The starting design is an 89-residue helical minibinder that lays its third helix across a DUF2199 domain-containing protein from Actinomycetota.

Target: MSFTCAVCGETHAGEARDLRMGLPEPIFVLDEVERDQRAWVGDDSAVLRDPTGERFFVRALLELPIEDEDGYFGYGTWIEVSPRDFEALGKLWHDEEGWRSDPFAGALANELSPYTATEGLPVRIQLREVTLLPLVELEAGAHELAVAQREGISAHRVHELAAAVA

Starting design: QAEELIKEAFELFDEIAEAISDDSKESKKEALALDRKAKKVLAELKKAEEEDEIDDEEYKELEKEYKRRANFYQFQMAKFYAKLSEENQ

Predicted complex (target, then binder):
Amino acid sequence: MSFTCAVCGETHAGEARDLRMGLPEPIFVLDEVERDQRAWVGDDSAVLRDPTGERFFVRALLELPIEDEDGYFGYGTWIEVSPRDFEALGKLWHDEEGWRSDPFAGALANELSPYTATEGLPVRIQLREVTLLPLVELEAGAHELAVAQREGISAHRVHELAAAVA
Amino acid sequence: QAEELIKEAFELFDEIAEAISDDSKESKKEALALDRKAKKVLAELKKAEEEDEIDDEEYKELEKEYKRRANFYQFQMAKFYAKLSEENQ
Repeated sequence: MSFTCAVCGETHAGEARDLRMGLPEPIFVLDEVERDQRAWVGDDSAVLRDPTGERFFVRALLELPIEDEDGYFGYGTWIEVSPRDFEALGKLWHDEEGWRSDPFAGALANELSPYTATEGLPVRIQLREVTLLPLVELEAGAHELAVAQREGISAHRVHELAAAVA
Repeated sequence: QAEELIKEAFELFDEIAEAISDDSKESKKEALALDRKAKKVLAELKKAEEEDEIDDEEYKELEKEYKRRANFYQFQMAKFYAKLSEENQ
């Protein structure tokens, strides 16, 4: 169901929207030469060479529920995981029973505008049906993004989120 | 066209797996070169699938197999790349 927003005057729809982050933030900030020498990026996985060791990332979906609707706003985001967990996830990524695994710990690896300071937030990721990306759940806390995921966002907020990345 | 791109990807995935299994410097360089080719094919496939909706049941089964093999390939390459960190840049 849609309605005219009293704040902005625009019509808001109840369907989910998605914004895809192309690279983990630590890789995104590198110039082209450095990326070519120190990073490998696939569709759902990435590796970054760091002087202290290799860093590993997987793609996952972070959904924010929309208030008064059955929809979500989604960030297709990257999650940093331990080397041990990256290996385990790789074995499960094409396993039809992967959804049975316990959630994996990780850290959000993107700055997700318009929120600030989101890189590094602790998360859990839950594998799902093999054709779907794992779901991200932010650990409980006071950060605006964690609150938004727990409490939901308004339909007007969906407009703001979509505009911030356009 | 999408079907042909998937078959090309399968061939590249097989060649990559063979190159990764060999410990020589030449095979490691070959794996990286094949990976660059694979990424180009995968990018072309995504574009082809976005431009055409293919409702053929035989194609849908091929696409399902492709997704499984592509998932295996990417984690295989990531692990391989991580092990190359200081010697084979």

On that helix, Phe75 sits among the target's Val58, Phe86, Gly90 and Trp93, while Ala78 and Tyr81 meet target Trp40. The binder's second helix reaches the same tryptophan through Asp35 and Lys39. Every structure and binding outcome here is computed, not measured. Each set of substitutions is made in the working design, the best binder so far, and carries forward only where stated.

Problem: Are valine in place of Lys39, methionine in place of Arg68, arginine in place of Lys79 and leucine in place of Ala82 worth making?

Solution: Probably not; binding is predicted to fall sharply. Val39 loses lysine's contacts with target Trp40 and the Val41 backbone. Arg79, though still positive, trades a salt bridge to target Glu87 for contact with Lys91. Both losses plausibly matter.

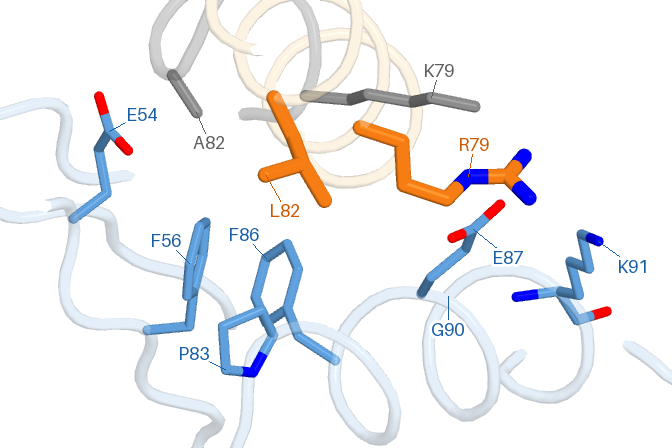
Leu82 and Arg79 near target Phe56, Glu87 and Lys91, with old side chains gray, new ones orange and target residues blue. Throughout, dashed lines are the polar contacts of just the one model drawn; the text counts only contacts that most of the models share.

Problem: How would you describe the impact of isoleucine in place of Phe72, glycine in place of Gln74, phenylalanine in place of Tyr81 and proline in place of Glu86?

Solution: Positive, most likely, and this becomes the working design. Phe81 gives up tyrosine's hydrogen bonds but still rests against target Arg38, Ala39, Trp40, Val47 and Arg49. Gly74 keeps only a backbone hydrogen bond to target Ser45, and Ile72 still meets His94. Removing glutamine's bulk may let the helix settle more snugly, though no substitution is isolated.

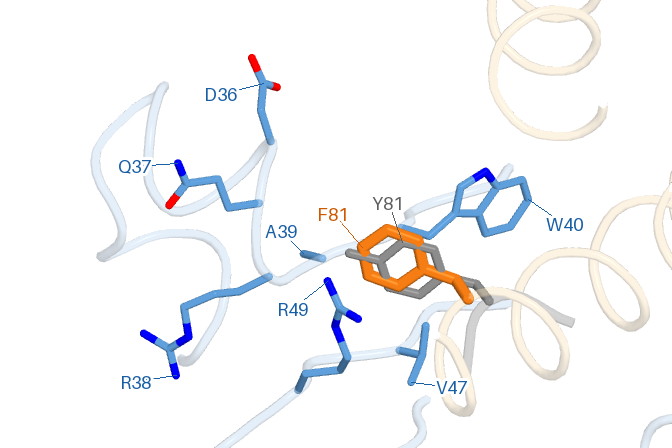
Phenylalanine in place of Tyr81, beside target Arg38, Trp40, Val47 and Arg49.

Problem: Is binding preserved, improved or reduced with isoleucine in place of Phe75, glutamine in place of Phe81, lysine in place of Leu84 and methionine in place of Pro86?

Solution: Greatly reduced, by prediction, and the binder can no longer be placed reliably. Two aromatic rings disappear together, one from beside target Trp93 and one from beside Trp40. Branched isoleucine and polar glutamine probably cannot cover the same surfaces.

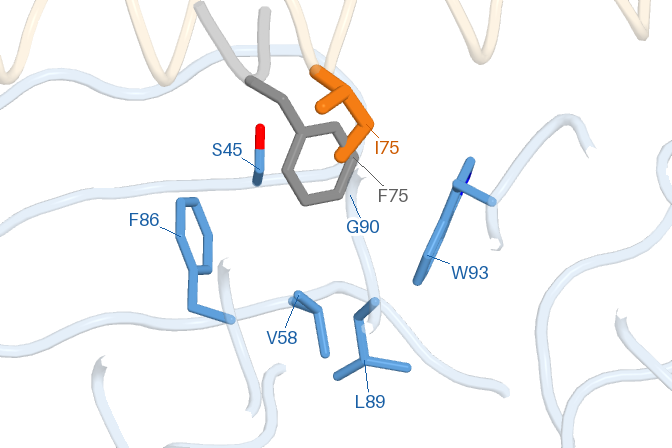
Isoleucine in place of Phe75, near target Val58, Phe86 and Trp93.

Problem: Would tryptophan in place of Lys39, phenylalanine in place of Ala78 and valine in place of Ala82 be worth keeping?

Solution: No, modelled binding declines steeply, with no dependable pose. Ala78 lay against target Trp40, Val47 and Phe86, and Ala82 against Glu54 and Phe56. Larger side chains may crowd these close approaches, and Lys39's hydrogen-bonding amine is also gone.

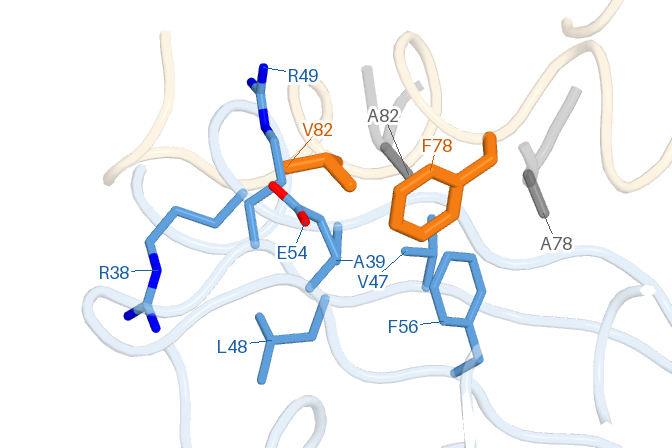
Phe78 and Val82 laid onto the earlier pose, near target Val47, Arg49 and Phe56.

Problem: What is the verdict on glutamine in place of Glu15, valine in place of Leu45 and lysine in place of Asn71?

Solution: Favorable: stronger predicted binding, so this is the new working design. Asn71 touched target Trp93; the longer lysine lies along both Trp93 and His94 and hydrogen-bonds to the Val130 backbone. It is the likeliest contributor, since positions 15 and 45 make no lasting contact. The gain comes despite binder Lys46 losing its salt bridge to target Asp43.

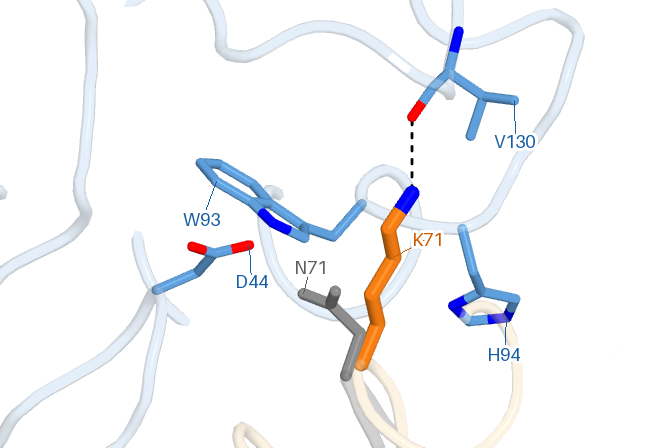
Lysine in place of Asn71, with target Trp93, His94 and Val130.

Problem: Are glutamate in place of Lys37, serine in place of Asp56 and serine in place of Ala70 worth making?

Solution: Probably not; a large drop is predicted. Ser70 gains a hydrogen bond to the target's Asp43 backbone, but Lys71 stops resting on Trp93 and His94 and pairs with Asp43 and Asp44. Lys39 also loses its packing on target Trp40. The new polar bonds seem a poor exchange.

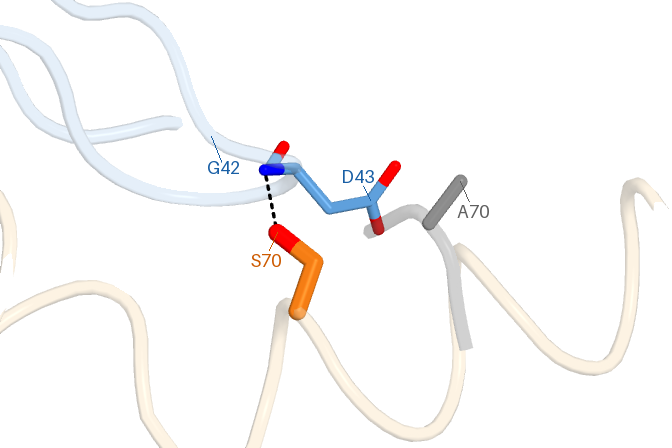
Serine in place of Ala70 near target Gly42 and Asp43, with the old binder laid onto the new pose.

Problem: What impact would you expect from proline in place of Ala43, serine in place of Ala70 and leucine in place of Asn88?

Solution: Negligible, most likely, so the working design stands. None of these positions holds onto the target, before or after. Proline can disrupt a helix, yet appears tolerated here, and Ser70 evidently does not always bring a penalty.

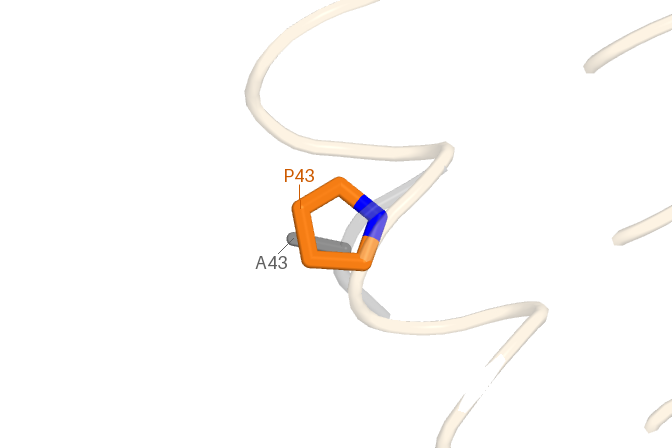
Proline in place of Ala43, with no target residue close enough to draw.

Problem: Is binding preserved, improved or reduced with serine in place of Lys39, asparagine in place of Gly74, aspartate in place of Ala78 and serine in place of Phe81?

Solution: Heavily reduced in the model, which finds no convincing placement. Positions 39, 78 and 81 all bordered target Trp40. The serines probably leave it poorly covered, while aspartate brings a charge to where alanine nestled between aromatic rings.

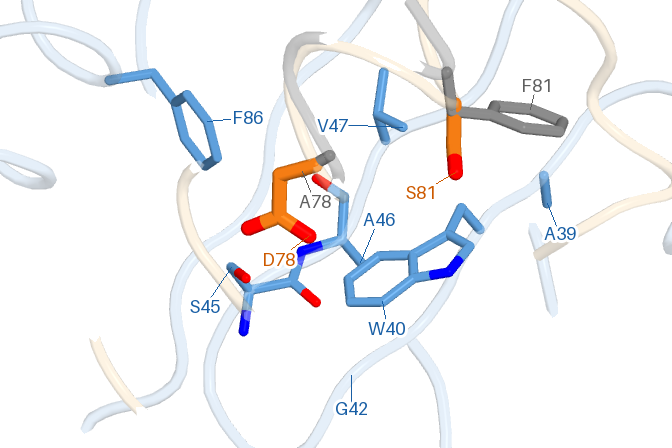
Ser81 and Asp78 laid onto the earlier pose, near target Trp40, Val47 and Phe86.

Problem: Would alanine in place of Ser21, arginine in place of Lys29 and aspartate in place of Ser85 be worth keeping?

Solution: No, predicted binding declines markedly. Asp85 only grazes target Arg49, as serine did, and the other two stay clear. Yet Lys71 again shifts toward target Asp43 and Asp44, and Lys39 loses its packing on Trp40. The substituted residues' own contacts do not explain this.

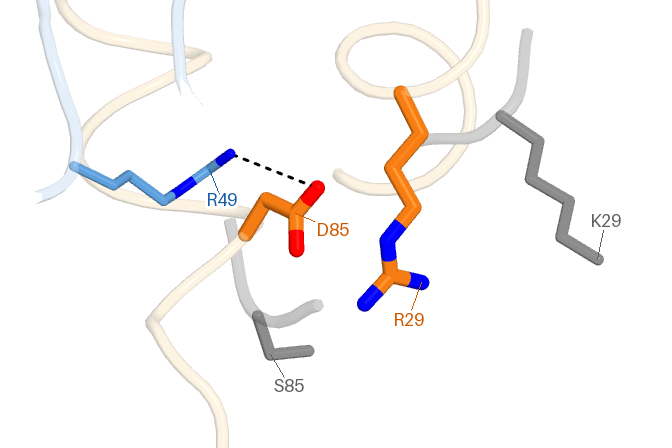
Asp85 and Arg29 in the binder, with target Arg49.

Problem: What is the verdict on glutamate in place of Lys64, leucine in place of Phe75, phenylalanine in place of Ser85 and glutamine in place of Pro86?

Solution: Unfavorable: much weaker predicted binding. Reversing the charge at 64 removes a salt bridge to target Glu96, and Leu75 no longer reaches Ser45 or Val58. Phe85 spreads over target Arg38, Ala39 and Val47, but Phe81 loses Arg38 and Ala39, suggesting that the rings compete.

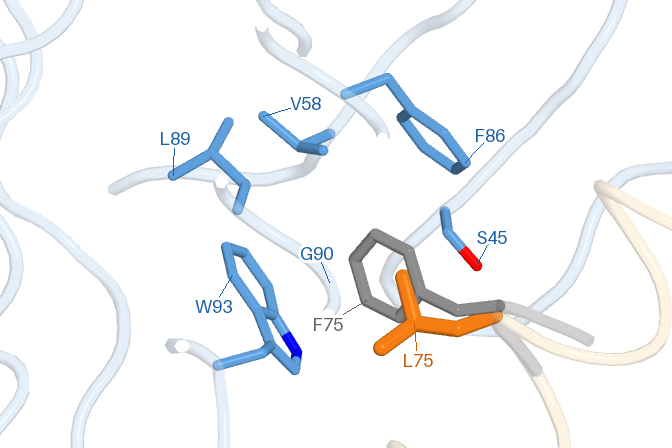
Leucine in place of Phe75, near target Ser45, Val58 and Trp93.

Problem: Are tyrosine in place of Arg68, leucine in place of Gly74, tryptophan in place of Ala78 and glutamine in place of Leu84 worth making?

Solution: Probably not; binding is expected to fall a long way. The binder docks differently, with Trp78 occupying the target patch around Val58, Phe86 and Trp93 that Phe75 filled. Position 68 loses target His94, and 84 its backbone bond to Arg49. Bulk at 74 and 78 may be incompatible with the earlier fit.

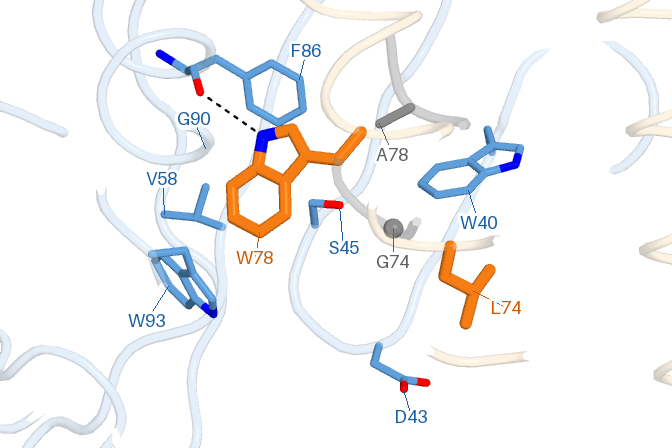
Trp78 and Leu74 with target Trp40, Val58, Phe86 and Trp93.

Problem: How would you describe the impact of tryptophan in place of Phe75, glutamine in place of Met77, histidine in place of Lys79 and tyrosine in place of Phe81?

Solution: Strongly negative, most likely. Trp75 retains phenylalanine's contacts, and Tyr81 regains hydrogen bonds to the target backbone. However, His79 loses the salt bridge to target Glu87, and Lys71 lets go of Trp93 and Val130. The larger ring at 75 may disturb that neighboring lysine.

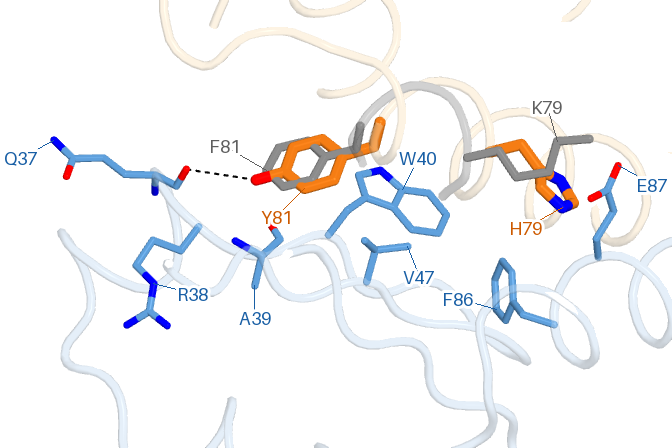
Tyr81 and His79 with target Gln37, Ala39, Trp40, Phe86 and Glu87.

Problem: Is binding preserved, improved or reduced with arginine in place of Lys64, lysine in place of Arg68, phenylalanine in place of Lys79 and aspartate in place of Ser85?

Solution: Substantially reduced, by prediction. Phe79 still touches target Phe86 and Glu87 but cannot form a salt bridge. Positions 64 and 68 stay positive yet lose target Glu96 and His94, respectively, so shape probably matters alongside charge.

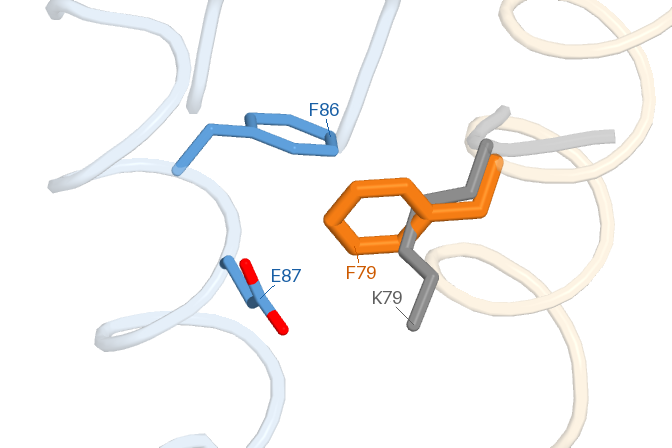
Phenylalanine in place of Lys79, beside target Phe86 and Glu87.

Problem: Would serine in place of Ala78, methionine in place of Phe81, glutamine in place of Ala82 and aspartate in place of Gln89 be worth keeping?

Solution: No, computed binding drops severely and the pose becomes uncertain. Polar groups replace two closely packed methyls, and flexible methionine replaces a flat ring, probably spoiling the fit. Gln89, which hydrogen-bonded to target Gln37 and Arg49, is gone too.

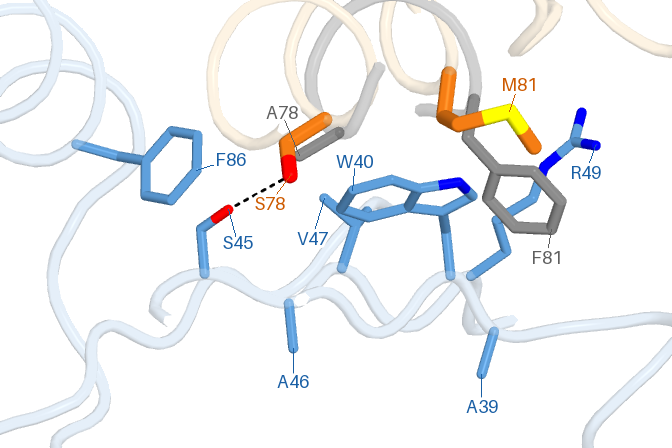
Met81 and Ser78 near target Trp40, Val47, Arg49 and Phe86.

Problem: What is the verdict on lysine in place of Glu44, arginine in place of Glu50 and lysine in place of Arg68?

Solution: Unfavorable: far weaker predicted binding. Lys68 again misses target His94, while Lys71 and Lys39 lose their packing on Trp93 and Trp40. Positions 44 and 50 make no stable contact, so any effect of their charge reversals is presumably indirect.

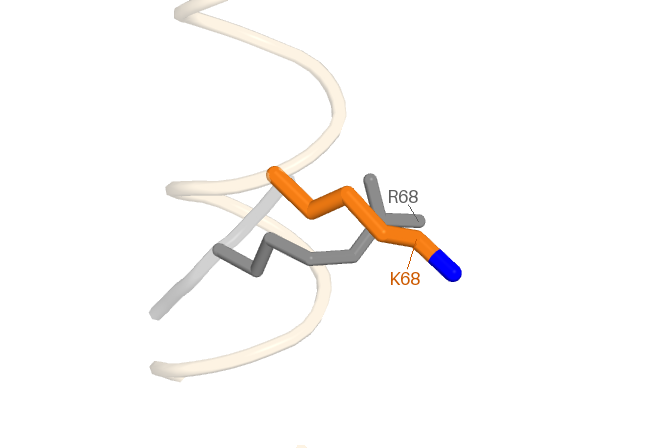
Lysine in place of Arg68, with the old binder laid onto the new pose and no target residue close enough to draw.

Problem: Are arginine in place of Lys39, leucine in place of Phe75, methionine in place of Phe81 and glycine in place of Ala82 worth making?

Solution: Probably not; a steep fall is predicted, and no trustworthy pose emerges. Both rings are lost again, and Gly82 removes the methyl that met target Phe56. Hydrophobicity alone seems insufficient at 75 and 81.

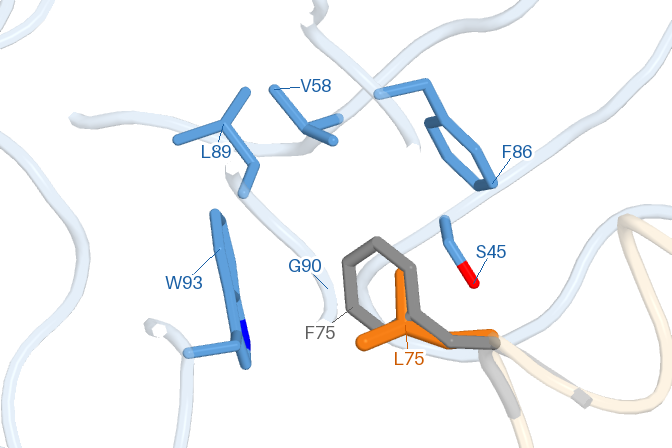
Leucine in place of Phe75, near target Val58, Phe86, Gly90 and Trp93.

The best design overall carries Gln15, Val45, Lys71, Ile72, Gly74, Phe81 and Pro86. It is predicted to bind far better than the starting design, with a confidently modelled interface.

Final design: QAEELIKEAFELFDQIAEAISDDSKESKKEALALDRKAKKVLAEVKKAEEEDEIDDEEYKELEKEYKRRAKIYGFQMAKFFAKLSPENQ

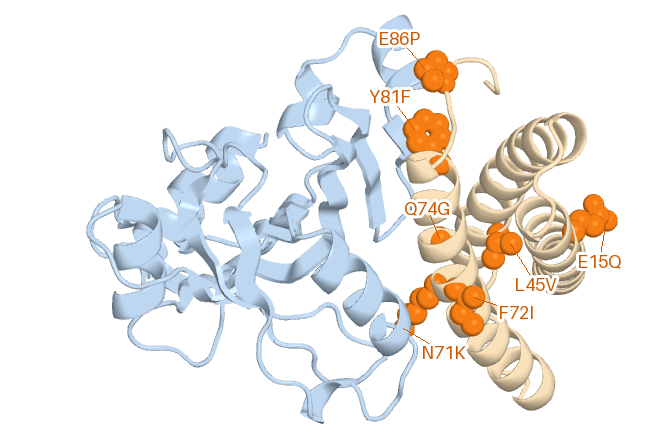
The final complex, with the target pale blue, the binder pale orange and side chains that differ from the start as orange spheres.

What does this target want? Substitutions always came in groups, so each preference is an inference. The predictions favor phenylalanine at binder position 75, against target Val58, Phe86 and Trp93, and at 81, against Trp40 and Val47. Around these rings they favor small residues: glycine at 74 and alanine at 78 and 82.

At the edges, they favor long, positive side chains: Lys39 on target Trp40, Lys71 along Trp93 and His94, Arg68 on His94, and Lys64 and Lys79 paired with Glu96 and Glu87. They disfavor non-aromatic residues at 75 and 81, tryptophan at 75, bulk or polarity at 78 and 82, even lysine–arginine swaps at 39, 64, 68 and 79, and changes that draw Lys71 away from target Trp93.